Design review of a nanobody against GspF

The starting design was a 119-residue nanobody set against helices and adjoining loops of general secretion pathway protein GspF from Gammaproteobacteria. All structures and changes in binding described here were computed, and none was checked by experiment.

Target sequence: MYSVQPKTAEEYVRLVEQALIEIDELRACFEFDMEDAGGQLGYLEPLEQGLKELRASMADGSYHFENRDLAFMEIANKYKSQLPFAHLLAVINHTHRNGLAVDEA

Starting nanobody: QVQLVESGGGLVQAGGSLRLSCAASGSIPSDNLMGWYRQAPGKQRELVAAIFKEGLPSYADSVKGRFTISRDNAKNTVYLQMNSLKPGDTAVYYCNLIQYGRTSVTQYWGQGTQVTVSS

Structure prediction before any mutation:
């Protein structure tokens, strides 16, 4: 799934929520494949935790934009080839670094 | 600037219900998150519930299933329906509005309203 850069905080939160859904779907797909080697998807735990922390910060008022990668991007980049939604994570991180997209009149 | 005015607090017996309201006025940003926080004596202020204009609400685990946040966007008003109240819900409840700018985040707070749940 690919998303346009969000113009509002509400849209941005939806992207983060979508990323959490994509993680759940990837886990379900892997279980169906029956090739789960136990630790092959272990990296999803800290990725999911990072996304959950981001989402919570947007609800409790502690979130701020910062020109620095979100911590979970280290994991996302390392396992990029295994993530069908890697582009969504890139959009989320780009928004964190650059702020919300501007409306063009 | 944004002004927030809470109402609806008071004393209620355990198991009872109470409805809080918070009206926002002034220069209200179009992209905002409204919500409720609470602070009991000796404890840190904690998020109770928050809601964007069109999004699903967020709730603290301790109130899920008992409290419902809603908002009337035409009136810029947020509500907190509190059911099945427990003595542990006793706190000052604060209305909050978070303004998201392109690269900034600003918060506005109400004065708070006391909710006391007697056993």
């Amino acid at each position: 799934m690919y998303s346009v850069q969000p113009k509002t905080a509400e849209e941005y939160v939806r992207l983060v929520e979508q990323a959490l859904i994509e993680i759940d779907e990837l886990r379900a797909c892997f279980e169906f494949d029956m090739e789960d080697a136990g630790g092959q998807l272990g990296y999803l735990e800290p990725l999911e935790q990072g996304l959950k922390e981001l989402r919570a910060s947007m609800a409790d008022g502690s979130y701020h934009f910062e020109n620095r990668d979100l911590a979970f991007m280290e994991i996302a980049n390392k396992y990029k080839s295994q993530l069908p939604f890697a582009h969504l994570l890139a959009v989320i991180n780009h928004t964190h670094r650059n702020g919300l997209a501007v409306d063009e009149a | 600037q944004v002004q927030l005015v809470e109402s609806g607090g008071g004393l209620v017996q355990a198991g009872g219900s109470l409805r809080l309201s918070c009206a926002a006025s002034g220069s209200i940003p179009s992209d905002n998150l409204m919500g409720w926080y609470r602070q009991a004596p000796g404890k840190q202020r904690e998020l109770v519930a928050a809601i964007f204009k069109e999004g699903l609400p967020s709730y603290a685990d301790s109130v899920k299933g008992r409290f419902t946040i809603s908002r009337d966007n035409a009136k810029n008003t947020v509500y907190l329906q509190m059911n099945s109240l427990k003595p542990g819900d006793t706190a000052v409840y604060y209305c909050n509005l978070i303004q998201y700018g392109r690269t900034s985040v600003t918060q506005y707070w109400g004065q708070g309203t006391q909710v006391t749940v007697s056993s």

Numbering is sequential along each chain and follows no antibody scheme. In CDR1, Asp31 lay against target Thr8 and Ala9, and Leu33 against Ala59. In CDR2, Phe52 covered target Ala9, Glu10 and Val13, while the backbone just after it hydrogen-bonded to Glu10. Framework Tyr37 and Leu47 met the target around Asp60, and CDR3 reached target Ala9, Met58, Gly61, Phe65, Leu100 and Val102. Each variant was made from the best design at that point, called the parent.

The first variant was D31M/R102Y/T103G/S104F. Binder Asp31 and Arg102 had hydrogen-bonded to the backbones of target Ala9 and Leu100 respectively, while Thr103 and Ser104 only grazed the surface near target Phe65. The set was expected to weaken binding greatly. The variant could not be placed reliably on the target, so its contacts offered no explanation.

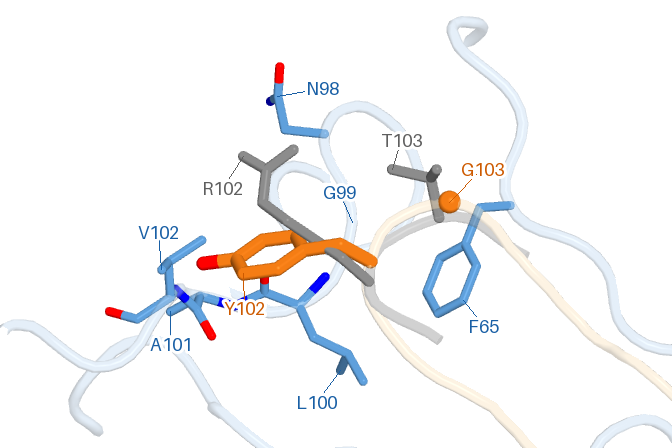
R102Y and T103G laid onto the parent's pose near target Phe65 and Asn98 to Val102, with old side chains gray, new ones orange and target residues blue. In every panel, a dashed line is a polar contact in that particular model; a bond that most other predictions lack is treated as absent in the text.

E54D/T103F/V105S/Q107H changed residues that had met target Glu10, the Asn98 loop, Phe65 and Gly61, in that order. Grafting it onto the parent loosened the predicted grip considerably. Asp54 formed a salt bridge with target Arg14 but sat close to the like charge of Glu10. Phe103 rested on target Asn98 and Gly99, and Ser105 and His107 met Gly61. Repulsion may have contributed, though no substitution was isolated.

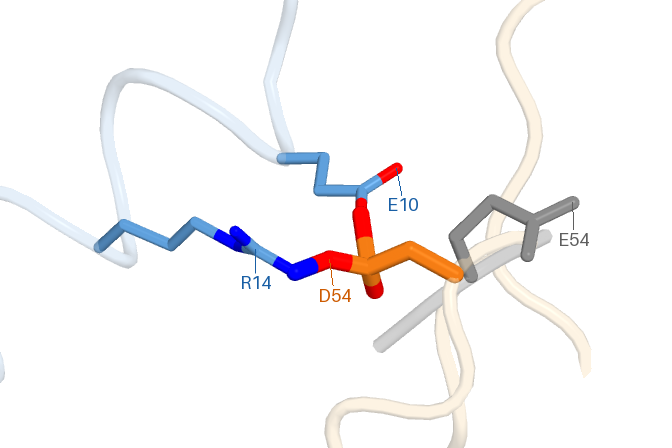
E54D beside target Glu10 and Arg14.

I98Y replaced a CDR3 residue that had just brushed target Gly61. With it in place, the target was predicted to be engaged far worse than by the parent. No dependable pose emerged, perhaps because the position lacked room for an aromatic ring.

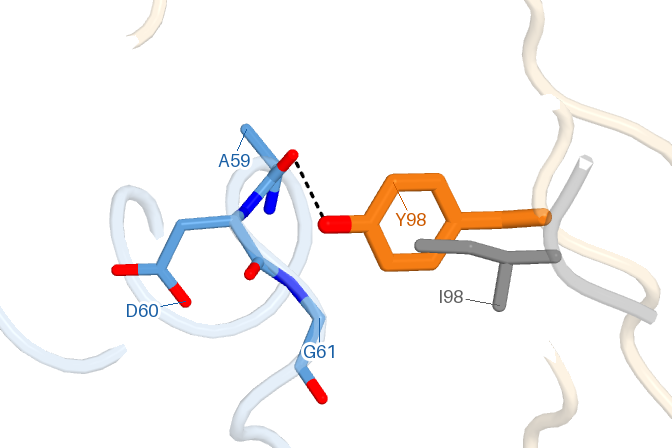
I98Y with target Ala59, Asp60 and Gly61.

V105F enlarged a side chain that had rested on target Phe65. Were the binder to take it on, the computed result would be a large loss of binding. Phe105 reached both target Tyr63 and Phe65, but binder Tyr100 lost its hydrogen bond to the target Met58 backbone. The added bulk may have shifted CDR3.

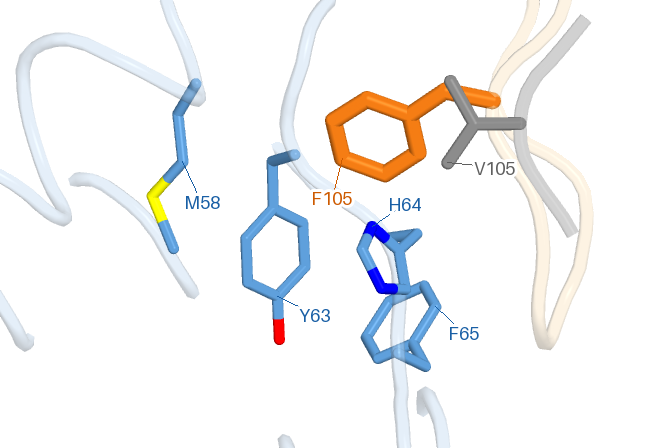
V105F with target Met58, Tyr63, His64 and Phe65.

I98V/G101R/T103S/V105S altered the same valine and three CDR3 residues in glancing contact around target Gly61, Phe65 and Asn98 to Leu100. When it was put into the binder, predicted affinity fell sharply. Ser103 held no steady contact, and the other three only skimmed the target. Giving up the hydrophobic contact with Phe65 while gaining nothing was a plausible cause.

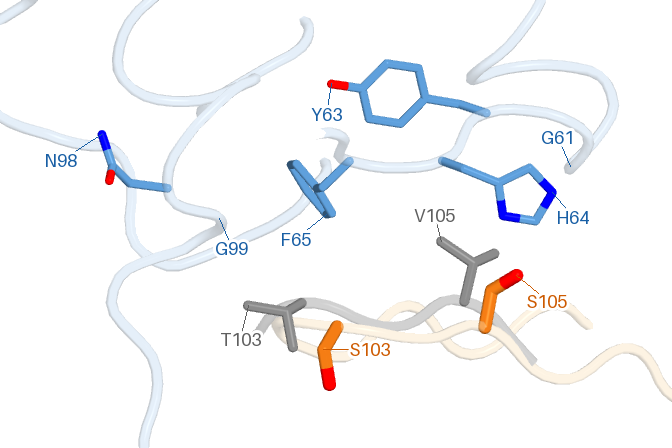
V105S and T103S near target Tyr63, Phe65, Asn98 and Gly99.

T103R lengthened a residue that had lightly touched target Phe65, Asn98 and Gly99. It was expected to improve binding, and the variant became the parent. Arg103 hydrogen-bonded to the backbone of target Arg97. Elsewhere, binder Leu56 gained packing and a backbone hydrogen bond with target Glu10, and binder Tyr100 settled against Met58. Arginine's reach and hydrogen-bond donors probably suited the backbone carbonyls of this stretch.

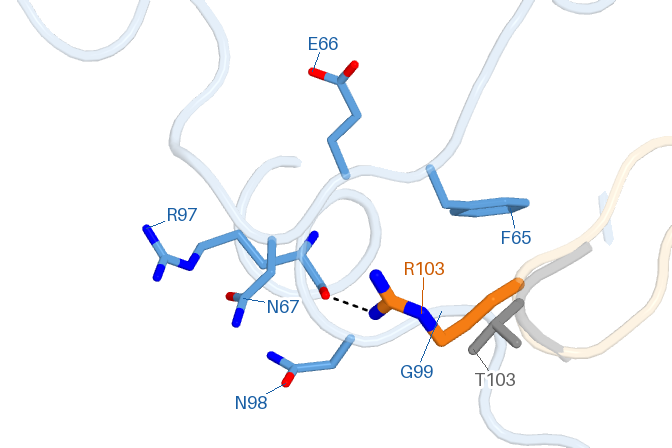
T103R with target Phe65, Arg97, Asn98 and Gly99.

R102K changed the neighbouring residue, which had paired backbone to backbone with target Leu100 and leaned on Val102. Adding it to the parent tightened the modelled grip, and it was carried forward. Lys102 kept both contacts, lay against target Gly99 and made a further hydrogen bond to the Leu100 backbone. Its slimmer tip may have fitted the loop better than arginine's broad guanidinium group.

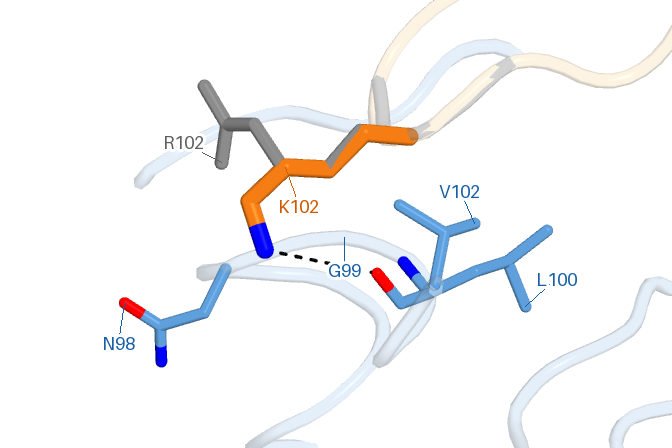
R102K with target Asn98, Gly99, Leu100 and Val102.

Next came S58Y/Y100F/G101R/V105S. Binder Ser58 had grazed target Ala59, Tyr100 had met Ala9 and Met58, Gly101 had skimmed Phe65 and Leu100, and Val105 now lay on Gly61. With the set in place, the target was predicted to be engaged better, and this variant became the parent. Tyr58 spread over target Arg55, Ala56 and Ala59, the binder's Pro57 backbone bonded to Arg55, and Lys102 reached target Glu104. Phe100 kept its packing without the hydrogen bond, Arg101 stayed peripheral, Ser105 had no lasting contact, and Arg103 lost its bond to target Arg97. The new aromatic cover on the helix was a likely contributor, but the four substitutions were not separated.

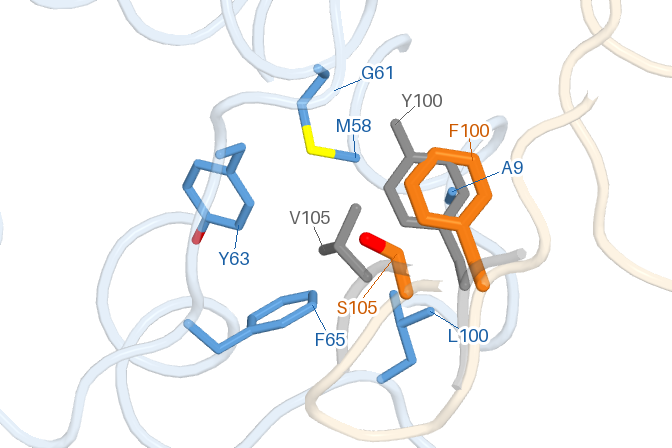
Y100F and V105S near target Ala9, Met58, Gly61 and Phe65.

L33Q/Y58D/F100Y/K102G changed Leu33 and Tyr58, both on target Ala59, along with Phe100 on target Ala9 and Met58 and Lys102 on the Leu100 loop. Taking it on would, by the prediction, mean a loss of binding. Gln33 and Tyr100 added hydrogen bonds to the target backbone, but Asp58 no longer covered target Ala56, Gly102 kept only its backbone pairing, and binder Leu56 left target Glu10 and Glu17. The new polar contacts apparently did not repay the lost packing.

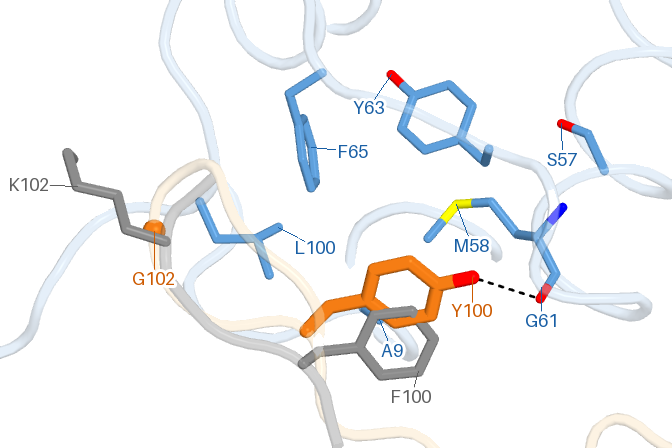
K102G and F100Y near target Ala9, Met58, Phe65 and Leu100.

P57S replaced the proline whose backbone had bonded to target Arg55. When it was put in, computed affinity held about level, and the parent was kept. Ser57 made no steady contact, and some packing was lost, including that of binder Tyr58 on Arg55. These contacts seemed to count for little.

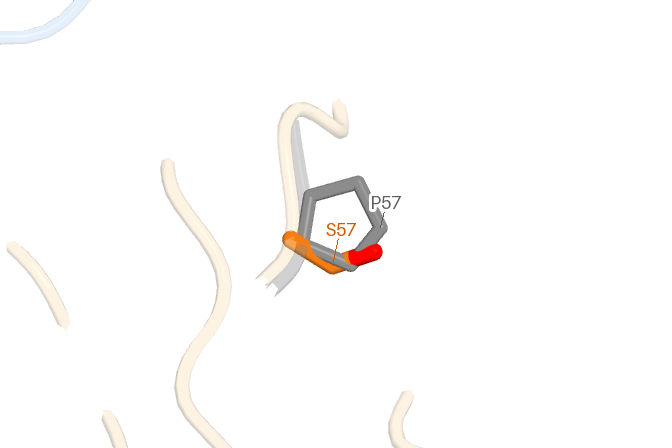
P57S, with no target residue near enough to be drawn.

D31Y replaced the aspartate that had sat against target Thr8 and bonded to the Ala9 backbone. It was expected to weaken binding severely. Tyr31 still met Thr8 but lost the bond, while binder Gly55 let go of target Glu10 and Phe100 left target Met58. A short carboxylate can accept a hydrogen bond from an exposed amide at the start of a helix, which was probably the role of Asp31.

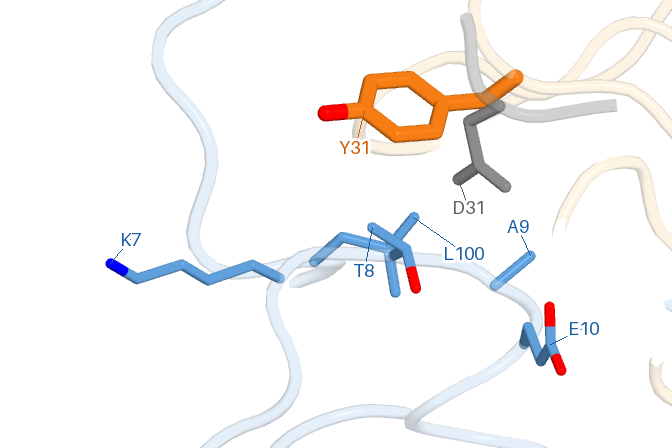
D31Y with target Lys7 to Glu10 and Leu100.

R103E reversed the charge of a residue that, in this parent, bonded to the target Asn98 backbone. Grafting it on loosened the predicted grip greatly. Glu103 only brushed target Phe65, Asn98 and Gly99. Binder Lys102 gained a bond to Asn98 but came away from target Gly99 and Glu104. A carboxylate cannot donate a hydrogen bond to a carbonyl, and the acidic target may also have repelled it.

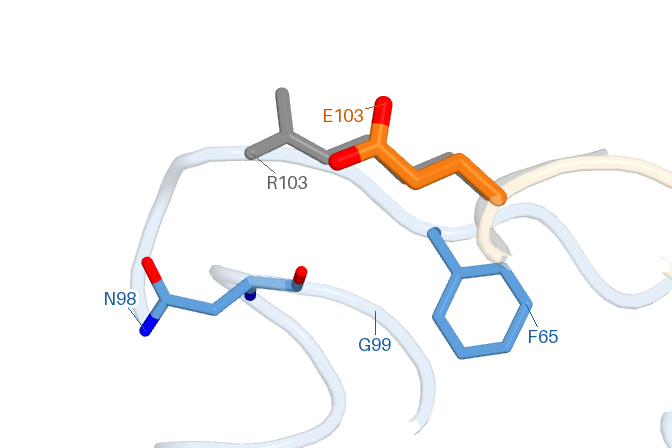
R103E with target Phe65, Asn98 and Gly99.

D31R put a long, positive side chain where aspartate had met target Thr8 and Ala9. With it in place, modelled engagement was far poorer than the parent's. No trustworthy pose was found, though the result fitted a need for a short hydrogen-bond acceptor there.

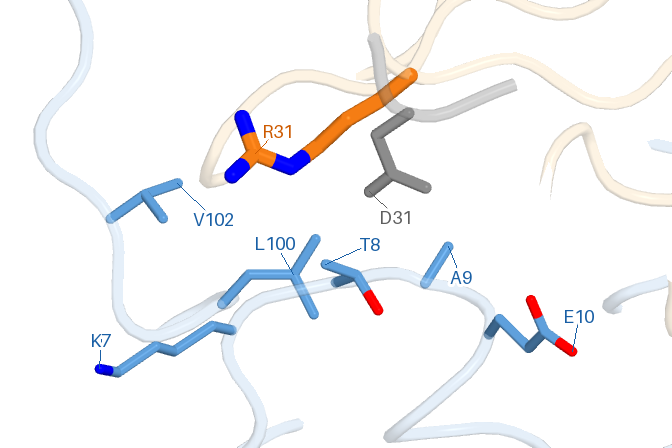
D31R with target Lys7 to Glu10, Leu100 and Val102.

D31S/L33M/F52M/E54I changed the leucine on target Ala59 and three residues that had held target Thr8, Ala9, Glu10 and Val13. Were the binder to adopt it, the expected result would be a large loss of binding. Its placement was uncertain, so no single substitution could be blamed.

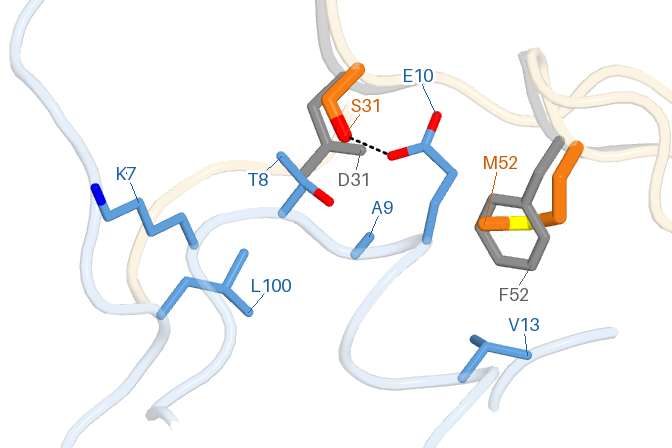
F52M and D31S near target Thr8, Ala9, Glu10 and Val13.

D31I exchanged the aspartate at target Thr8 and Ala9 for a branched hydrophobic residue. When it was introduced, predicted affinity fell, though less steeply than with tyrosine or arginine. Ile31 lay against target Thr8 and Leu100 without bonding to Ala9. The added nonpolar contact may have partly offset the missing bond.

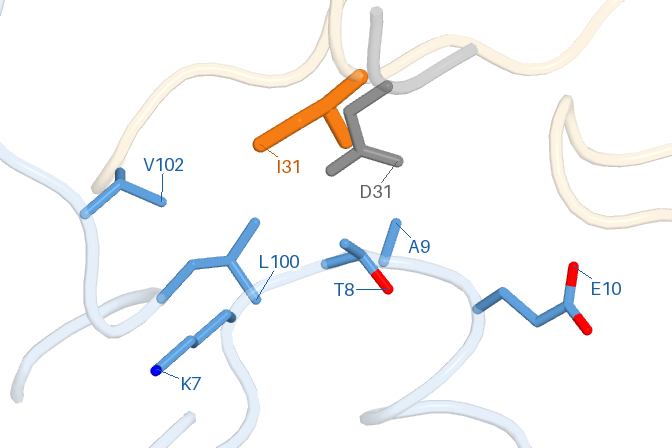
D31I with target Thr8, Ala9, Glu10 and Leu100.

Y58F removed the hydroxyl from the ring covering target Arg55, Ala56 and Ala59. It was expected to leave binding about as it was, and the parent was retained. Phe58 kept only the Ala59 contact, and binder Pro57 lost its bond to Arg55. This suggested that the ring on Ala59 mattered more than the hydroxyl.

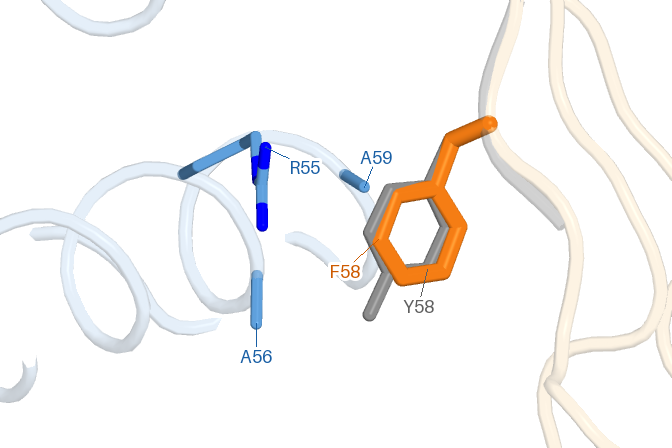
Y58F with target Arg55, Ala56 and Ala59.

The best design overall carried S58Y/Y100F/G101R/R102K/T103R/V105S. It was predicted to bind far better than the starting nanobody, with a confidently modelled interface.

Final nanobody: QVQLVESGGGLVQAGGSLRLSCAASGSIPSDNLMGWYRQAPGKQRELVAAIFKEGLPYYADSVKGRFTISRDNAKNTVYLQMNSLKPGDTAVYYCNLIQFRKRSSTQYWGQGTQVTVSS

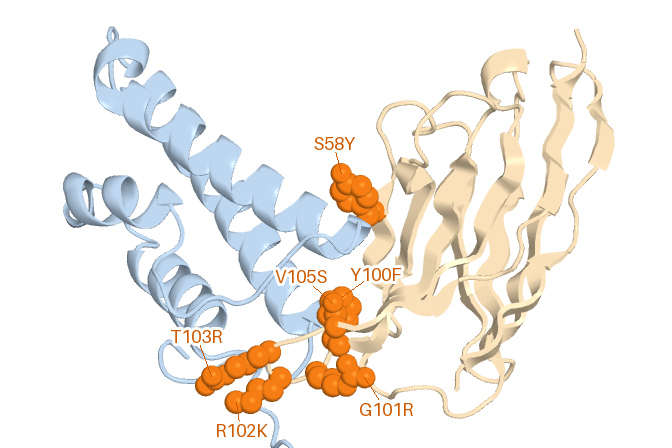
The final complex, with the target pale blue, the binder pale orange and side chains that differ from the start as orange spheres.

The predictions favored a binder that hydrogen-bonds to exposed target backbone and covers the small nonpolar patches on the helices. Single substitutions gave the clearest support to Asp31 at the target Ala9 backbone, Lys102 along the Leu100 loop, and a long, positive donor such as Arg103 near target Arg97 and Asn98. Either tyrosine or phenylalanine served at binder position 58 over target Ala59, although the gain from a ring there was seen only in combination. Aromatic residues at binder positions 52 and 100 flanked target Ala9, the CDR2 backbone held Glu10, and Leu33, Tyr37 and Leu47 covered target Ala59 and Asp60, but none of these was varied alone. The predictions disfavored bulky or hydrophobic replacements for Asp31, an acid at 103, and aromatic rings at 98 or 105. Serine at 105 appeared in both a gain and losses, so its own effect remained unsettled.